# A nanobody against a Methanothermobacter DUF3194 protein

The starting design was a 117-residue nanobody, modelled against a DUF3194 domain-containing protein from Methanothermobacter. The structures and outcomes described here were all computed, not measured.

Target: MKKLTKEDSDKIAKLLSTTIEKFIFSKISKKEIRDIDITIVLDYEKGLDVDISIELIPYESSKIEPEIVKEAINLAYKELDQHIQHLDAPP

Starting nanobody: EVQLVESGGGLVQPGGSLRLSCAASGGTYDTDRMGWFRQAPGKEREFVAAINVYRGSTAYADSVKGRFTISADNSKNTAYLQMNSLKPEDTAVYYCAKLFRSRVVDWGQGTLVTVSS

Structure prediction before any mutation:
């Protein structure tokens, strides 16, 4: 199967990060969030293996619904599946 | 930040079954995997099973393959460990964990499983 180049991997990571940020800010005002820490790891040894974690860093007075992070990860995985064929790889 | 609460531990005879549950409270930090580890008295904590709760892929320690099944209901933030054909060697405190790849980022408090006649 075709192995993705480093350029392709960077494009995928940027696509997922952009998808996550757009979703989060569609639900939460920028006044509520100090930062978003997104970690995406892609590994191509035996097909594409992807892992995603997200941390929202709210301002101390902000209350953020926890389901938003889970929804963002789910959306990122859906976007990935639509972008790349045969995305399932075992851990 | 994220709290993990295990349940379902107890005393069971060899050959019996137990189902462990792990409920994760939501948080502003999340990862894509949940798993189970165990620690027998006097031994190091060891990996048992893990699942990517968004993709469904699983991994198992060799000592439990074919006997234990990990599953998840991501809509309930819950992972399960079905333990069948239990042996005395499975006696341990079982810990639920949140993982990123192979790294544990959060631990539960543990639930005791005792397999004894």
């Amino acid at each position: 199967m075709k192995k993705l180049t480093k350029e392709d991997s960077d494009k995928i990571a940027k696509l997922l990060s952009t998808t996550i940020e757009k979703f989060i800010f569609s639900k939460i005002s920028k006044k509520e969030i100090r930062d978003i820490d997104i970690t995406i790891v892609l590994d191509y040894e035996k097909g594409l293996d992807v892992d995603i974690s997200i941390e929202l860093i709210p301002y101390e007075s902000s209350k953020i619904e926890p389901e938003i992070v889970k929804e963002a990860i789910n959306l990122a995985y859906k976007e990935l599946d639509q972008h790349i064929q045969h995305l399932d790889a075992p851990p | 930040e994220v709290q993990l609460v295990e349940s379902g531990g107890g005393l069971v005879q060899p050959g019996g079954s137990l189902r462990l549950s792990c409920a994760a409270s939501g948080g502003t930090y999340d990862t894509d995997r949940m798993g189970w580890f165990r620690q027998a008295p006097g031994k190091e904590r060891e990996f048992v099973a893990a699942i990517n709760v968004y993709r469904g892929s699983t991994a198992y320690a060799d000592s439990v393959k074919g006997r234990f099944t990990i599953s998840a209901d991501n809509s309930k933030n819950t992972a399960y460990l079905q333990m069948n054909s239990l042996k005395p060697e499975d006696t341990a405190v079982y810990y639920c964990a949140k993982l990123f790849r192979s790294r544990v980022v959060d631990w539960g408090q543990g639930t005791l499983v005792t397999v004894s006649s």

Numbering runs sequentially along each chain, with no antibody scheme. The nanobody's CDR1 lay along the edge of a target strand, with T28 and D30 making backbone hydrogen bonds to the target's L56 and I54. From CDR2, Y54 rested against K70, I73, N74 and Y77 on a target helix. From CDR3, F100 covered the target's strands around T39, V41 and S53, while R101 reached the acidic D43 and D51.

Each mutant was made from the baseline, the best design up to that point.

## CDR3 and the face of the sheet

With R101→G applied, predicted binding was about the same, and the baseline stayed. The arginine had touched the target's V41 and formed salt bridges with D43 and D51. Glycine kept only a backbone hydrogen bond to D51. Those salt bridges may have been worth little, or new ones elsewhere, from binder D30 to target K70 and binder R55 to target D81, may have compensated.

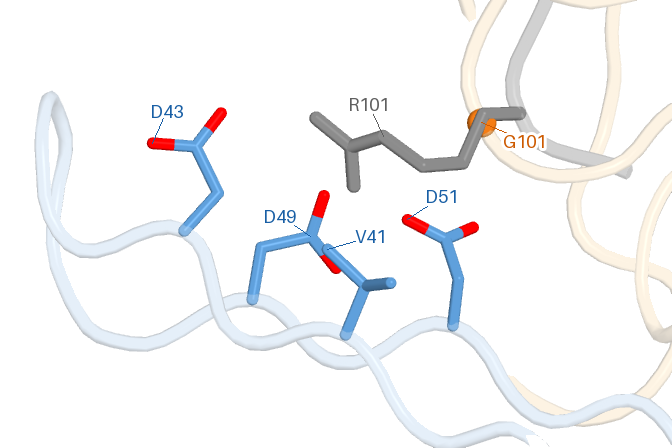
R101→G near target V41, D43, D49 and D51, with the old side chain in gray, the new in orange and target residues in blue. Throughout, dashed lines are the polar contacts of just the one model drawn; the text counts only contacts that most of the models share.

For Y54→F + F100→M, the calculation gave weaker binding. F54 kept the tyrosine's neighbours on the helix, but M100 touched only the target's S53, where phenylalanine had spread across T39, V41 and D51 to S53. A flexible chain probably covers a sheet less well than a flat ring, although the missing Y54 hydroxyl could also have mattered.

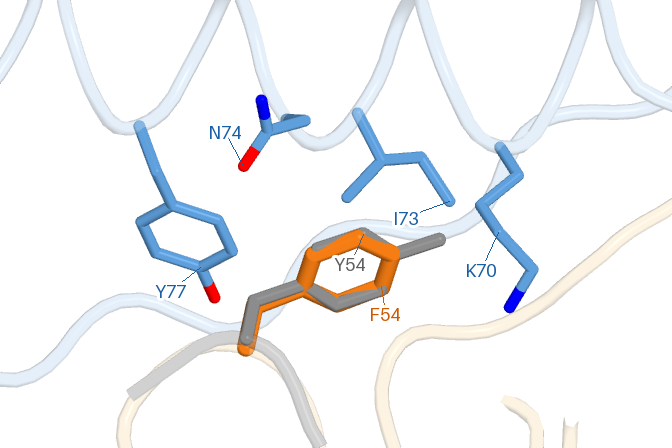
Y54→F beside target K70, I73, N74 and Y77.

## CDR2 and the helix

According to the prediction, Y54→P bound far worse than the baseline. The model could not place this mutant reliably, leaving no new contacts to read. Proline removes the broad ring that lay against the target helix and also constrains the backbone, and either could account for the loss.

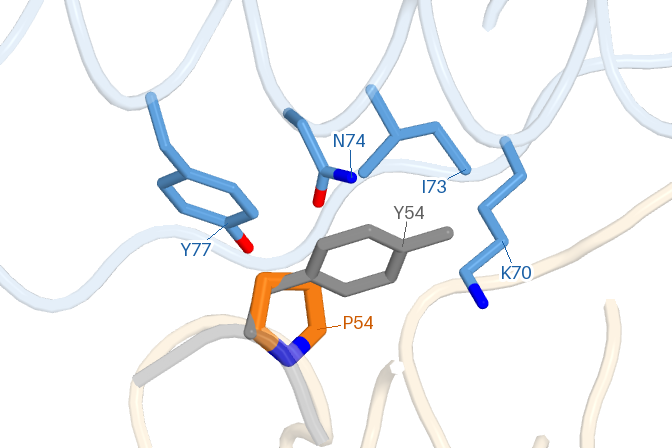
Y54→P with target K70, I73, N74 and Y77.

With R55→N + T58→F, expected binding fell sharply, again without a dependable pose. R55 had leaned on the target's Y77, while T58 had made no consistent contact. A shorter side chain at 55 might not reach that ring, but the added bulk at 58 cannot be ruled out.

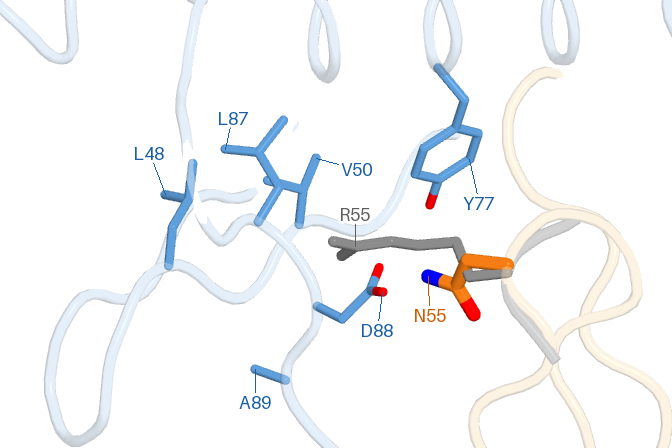
R55→N, laid onto the earlier design's pose, near target L48, V50 and Y77.

Computed binding for D30→S + R55→Y was much weaker, and the binding position was uncertain. D30 had paired with the target's I54 through its backbone, which serine could in principle also do. That casts some suspicion on losing the long, positive R55 beside the target's Y77, though neither change was tested alone.

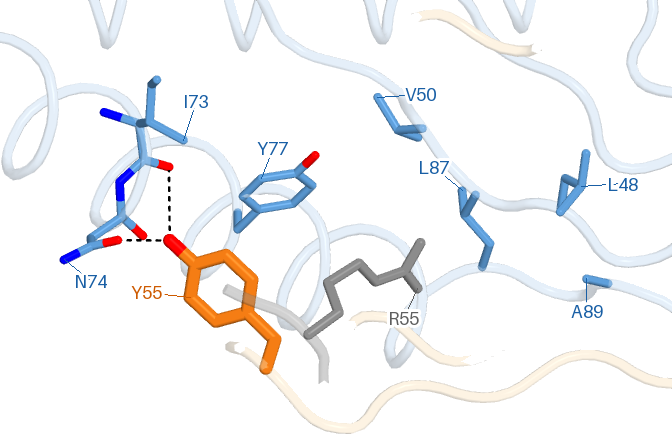
R55→Y among target V50, I73, N74 and Y77.

The Y54→E mutant was predicted to bind far worse than the baseline and had no settled placement. Glutamate might seem a good partner for the target's K70, but the tyrosine had also covered I73 and Y77. A charged carboxylate is probably a poor substitute for a ring on that largely nonpolar surface.

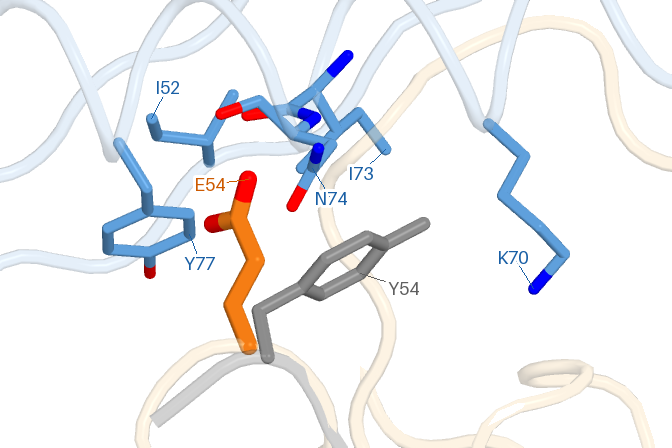
Y54→E, laid onto the earlier design's pose, beside target K70, I73, N74 and Y77.

## The rim of the interface and the CDR3 loop

With G26→N + S102→T, predicted binding improved, and this became the baseline. Neither site explained why: N26, like glycine, only grazed the target's P66, and position 102 still had no regular partner. Elsewhere, binder D30 gained a salt bridge to target K70 and contact with I73, and binder R55 paired with target D81. However, the same contacts had appeared with R101→G and brought no gain.

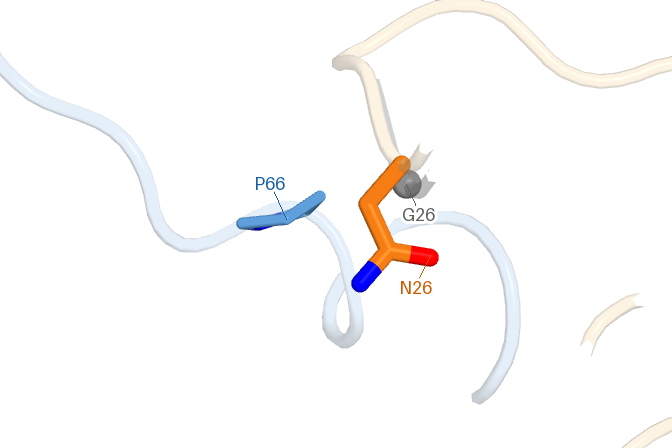
G26→N next to target P66.

Y54→F + F100→Y came out with weaker computed binding. F54 held its helix contacts, while Y100 kept most of its footprint but lost the target's V41. In CDR1, T28 lost contacts with target L56, and D30 its salt bridge to K70. The extra hydroxyl at 100 may have fitted the sheet poorly, but this mutant also lacked the hydroxyl at 54.

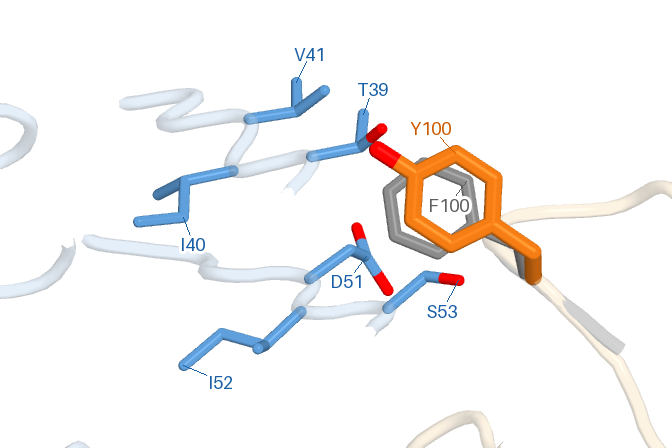
F100→Y over target T39, V41, D51, I52 and S53.

In the prediction, R101→L bound worse than the baseline. Leucine still touched the target's V41 and D51, with a backbone hydrogen bond to D51 replacing the salt bridges. Glycine had given up those bridges at no apparent cost, so their loss is an incomplete explanation. Perhaps a bulky hydrocarbon sits badly beside the target's acids.

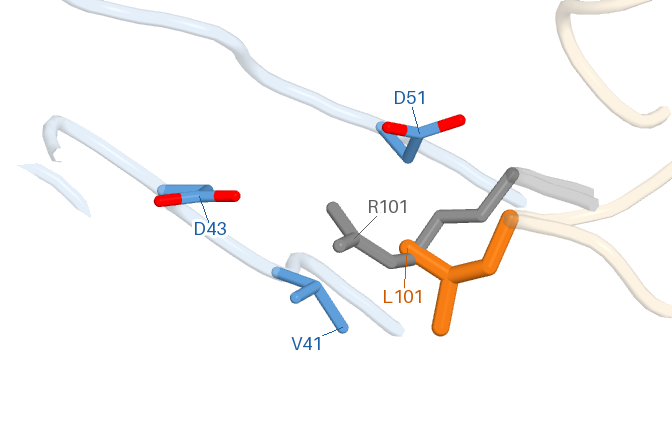
R101→L near target V41, D43 and D51.

## CDR1 between strand and helix

With T31→H + D32→R, modelled binding dropped steeply, and no trustworthy pose emerged. T31 had only brushed the target, but D32 had been tucked against I52 and hydrogen-bonded to Y77, close to the like-charged D51. Reversing that charge looks attractive on paper. Arginine may simply have been too long for the space, or the histidine may have disturbed the loop.

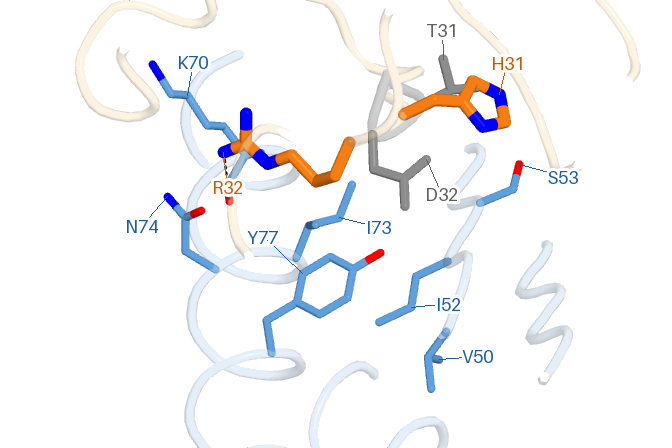
T31→H + D32→R with target V50, I52, S53, I73 and Y77.

The calculation for N26→L + Y54→L gave much weaker binding. L26 made new contact with the target's P66, E67 and K70, while L54 kept I73, N74 and Y77 but lost K70. Binder T28 lost contacts with target L56, and D30 its salt bridge. Leucine may have been an inadequate replacement for the ring at 54, or L26 may have displaced CDR1.

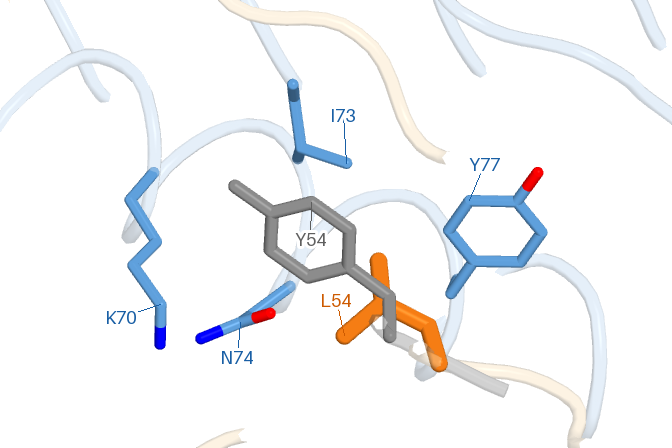
Y54→L against target K70, I73, N74 and Y77.

According to the prediction, D32→V bound better than the baseline, which it replaced. Valine gave up the aspartate's hydrogen bond to target Y77, but kept the backbone pairing with I52 and added contact with I73. It probably helped by removing a negative charge near the target's D51 and placing a compact, nonpolar group between strand and helix. The gain came even though binder D30 and R101 lost their salt bridges to target K70 and D43.

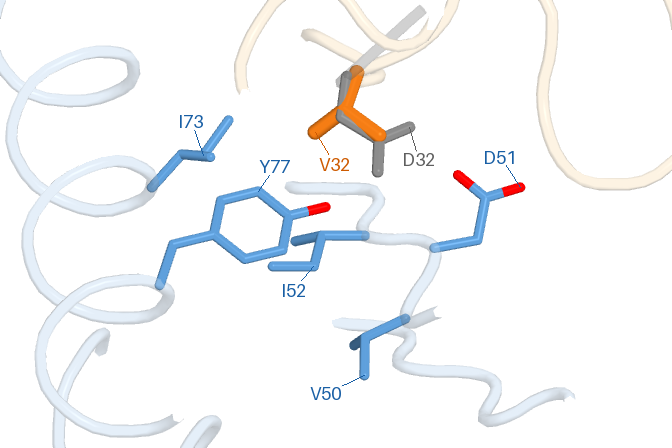
D32→V among target V50, D51, I52, I73 and Y77.

## The strand edge and the neighbouring loops

With D30→A + R101→K, expected binding was maintained, and the baseline stayed. A30 kept the backbone hydrogen bond to the target's I54. K101, like arginine, touched the target's V41 and bonded to D51 through its backbone. Both hydrogen bonds came from the main chain, which likely explains the tolerance.

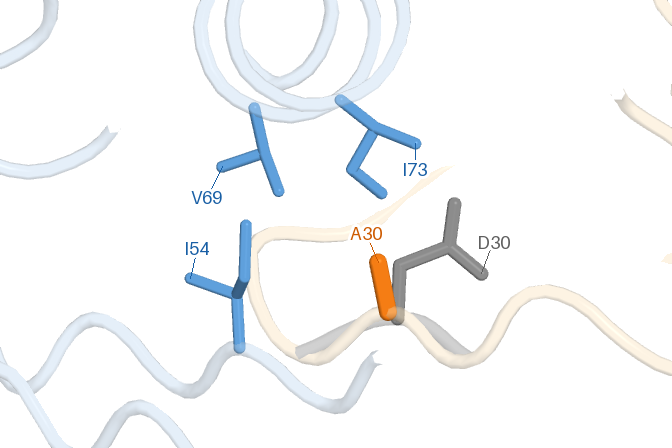
D30→A near target I54, V69 and I73.

For Y29→H + D30→Y, computed binding was tighter, and the pair was carried forward. H29 stayed against the target's E55 and traded contact with I54 for a hydrogen bond to S53. Y30 preserved the backbone pairing with I54 while its ring reached P66 and V69 on the helix. Either addition could have outweighed the contacts lost by binder N26 and T28.

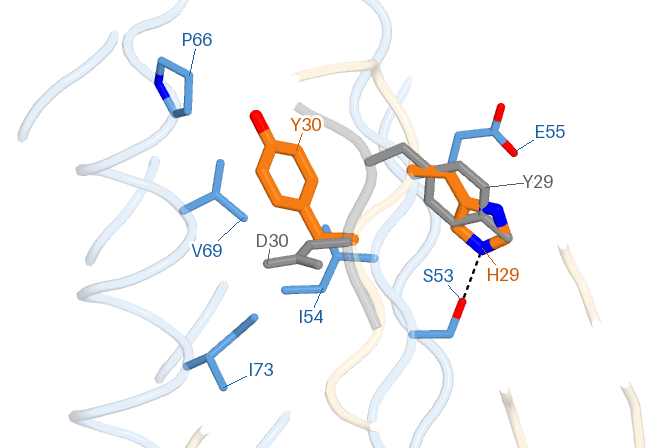
Y29→H + D30→Y with target S53, I54, E55, P66 and V69.

The N26→G + R101→T mutant was predicted to bind about as well as the baseline and was not kept. Glycine let go of the target's P66, while threonine reproduced the arginine's V41 contact and backbone bond to D51. Binder T28 also gained a hydrogen bond to target E55. Neither original side chain seemed essential in this setting.

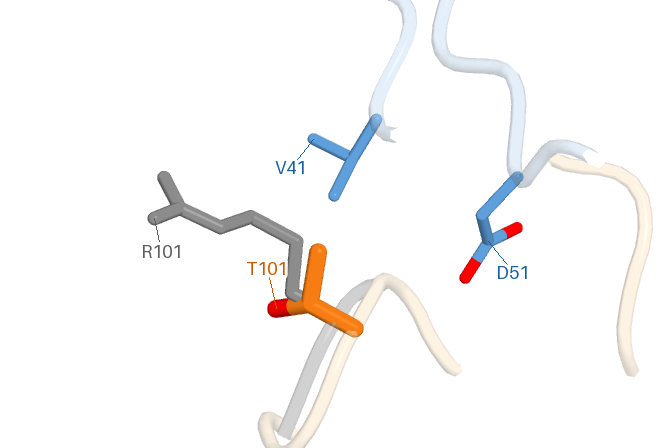
R101→T beside target V41 and D51.

With Y54→F + F100→G, predicted binding was reduced. F54 again matched the tyrosine's contacts, but G100 left the sheet almost uncovered, only skimming the target's D51. Binder H29 and R101 also lost their hydrogen bonds to target S53 and D51. The missing ring at 100 was the likelier cause, though Y54→F was never tested alone.

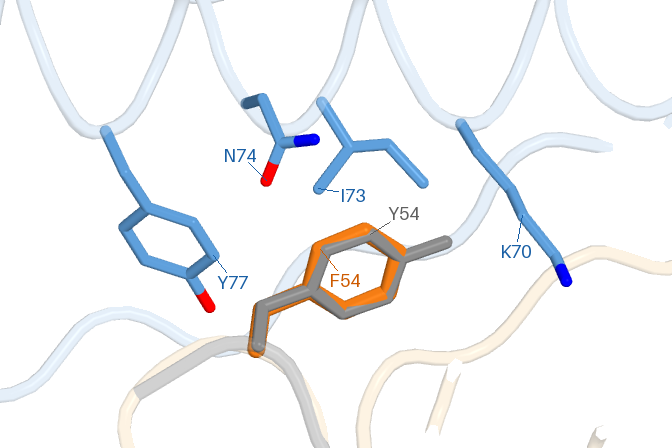
Y54→F facing target K70, I73, N74 and Y77.

Computed binding for V53→P + R101→T was essentially unaltered, and the baseline stood. Neither valine nor proline at binder position 53 made lasting contact, and T101 again kept the target's V41 and D51 as partners. Small CDR1 gains, including T28 against target E55 and I57, brought no clear benefit.

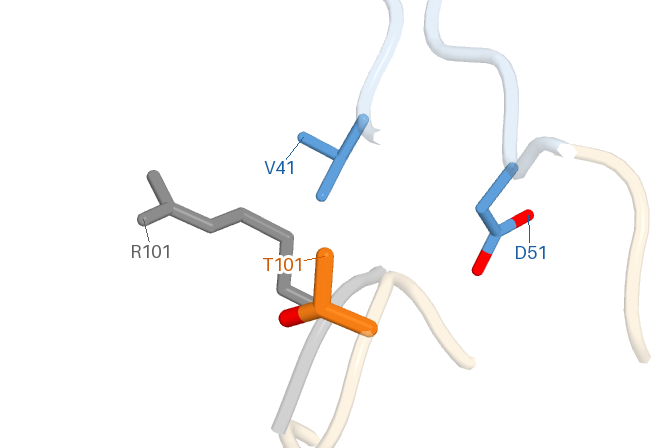
R101→T with target V41 and D51.

## The whole interface

The best design carried G26→N + Y29→H + D30→Y + D32→V + S102→T. It was predicted to bind far better than the start, with a confidently modelled interface.

Final nanobody: EVQLVESGGGLVQPGGSLRLSCAASNGTHYTVRMGWFRQAPGKEREFVAAINVYRGSTAYADSVKGRFTISADNSKNTAYLQMNSLKPEDTAVYYCAKLFRTRVVDWGQGTLVTVSS

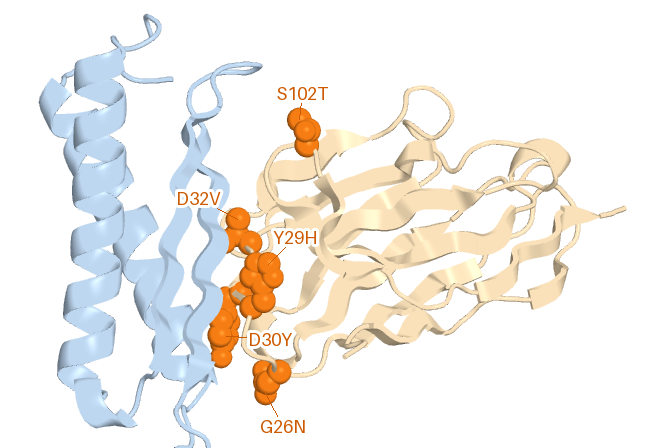
The final complex, with the target in pale blue, the binder in pale orange and side chains that differ from the start as orange spheres.

## What this target wants

The predictions favor a CDR1 that pairs with the target's strand edge, through backbone bonds from binder positions 28 and 30 to L56 and I54. At 32 they favor a compact, nonpolar side chain facing the target's I73 and Y77 over an acid near D51. Histidine at 29 and tyrosine at 30 helped as a pair, reaching the target's S53 and the P66/V69 patch respectively.

They also favor keeping the binder's Y54 on the helix and F100 on the sheet. Proline and glutamate at 54 were very costly, and every mutant replacing F100 fared worse, though always alongside Y54→F. Arginine looks the safest choice at 55, where it met the target's Y77 and D81.

Binder position 101 needed no charge, accepting glycine alone and lysine or threonine in combinations, but leucine is best avoided there. So is the bulky T31→H + D32→R pair. Overall, the predictions favor backbone pairing and well-fitted rings and nonpolar groups over extra salt bridges.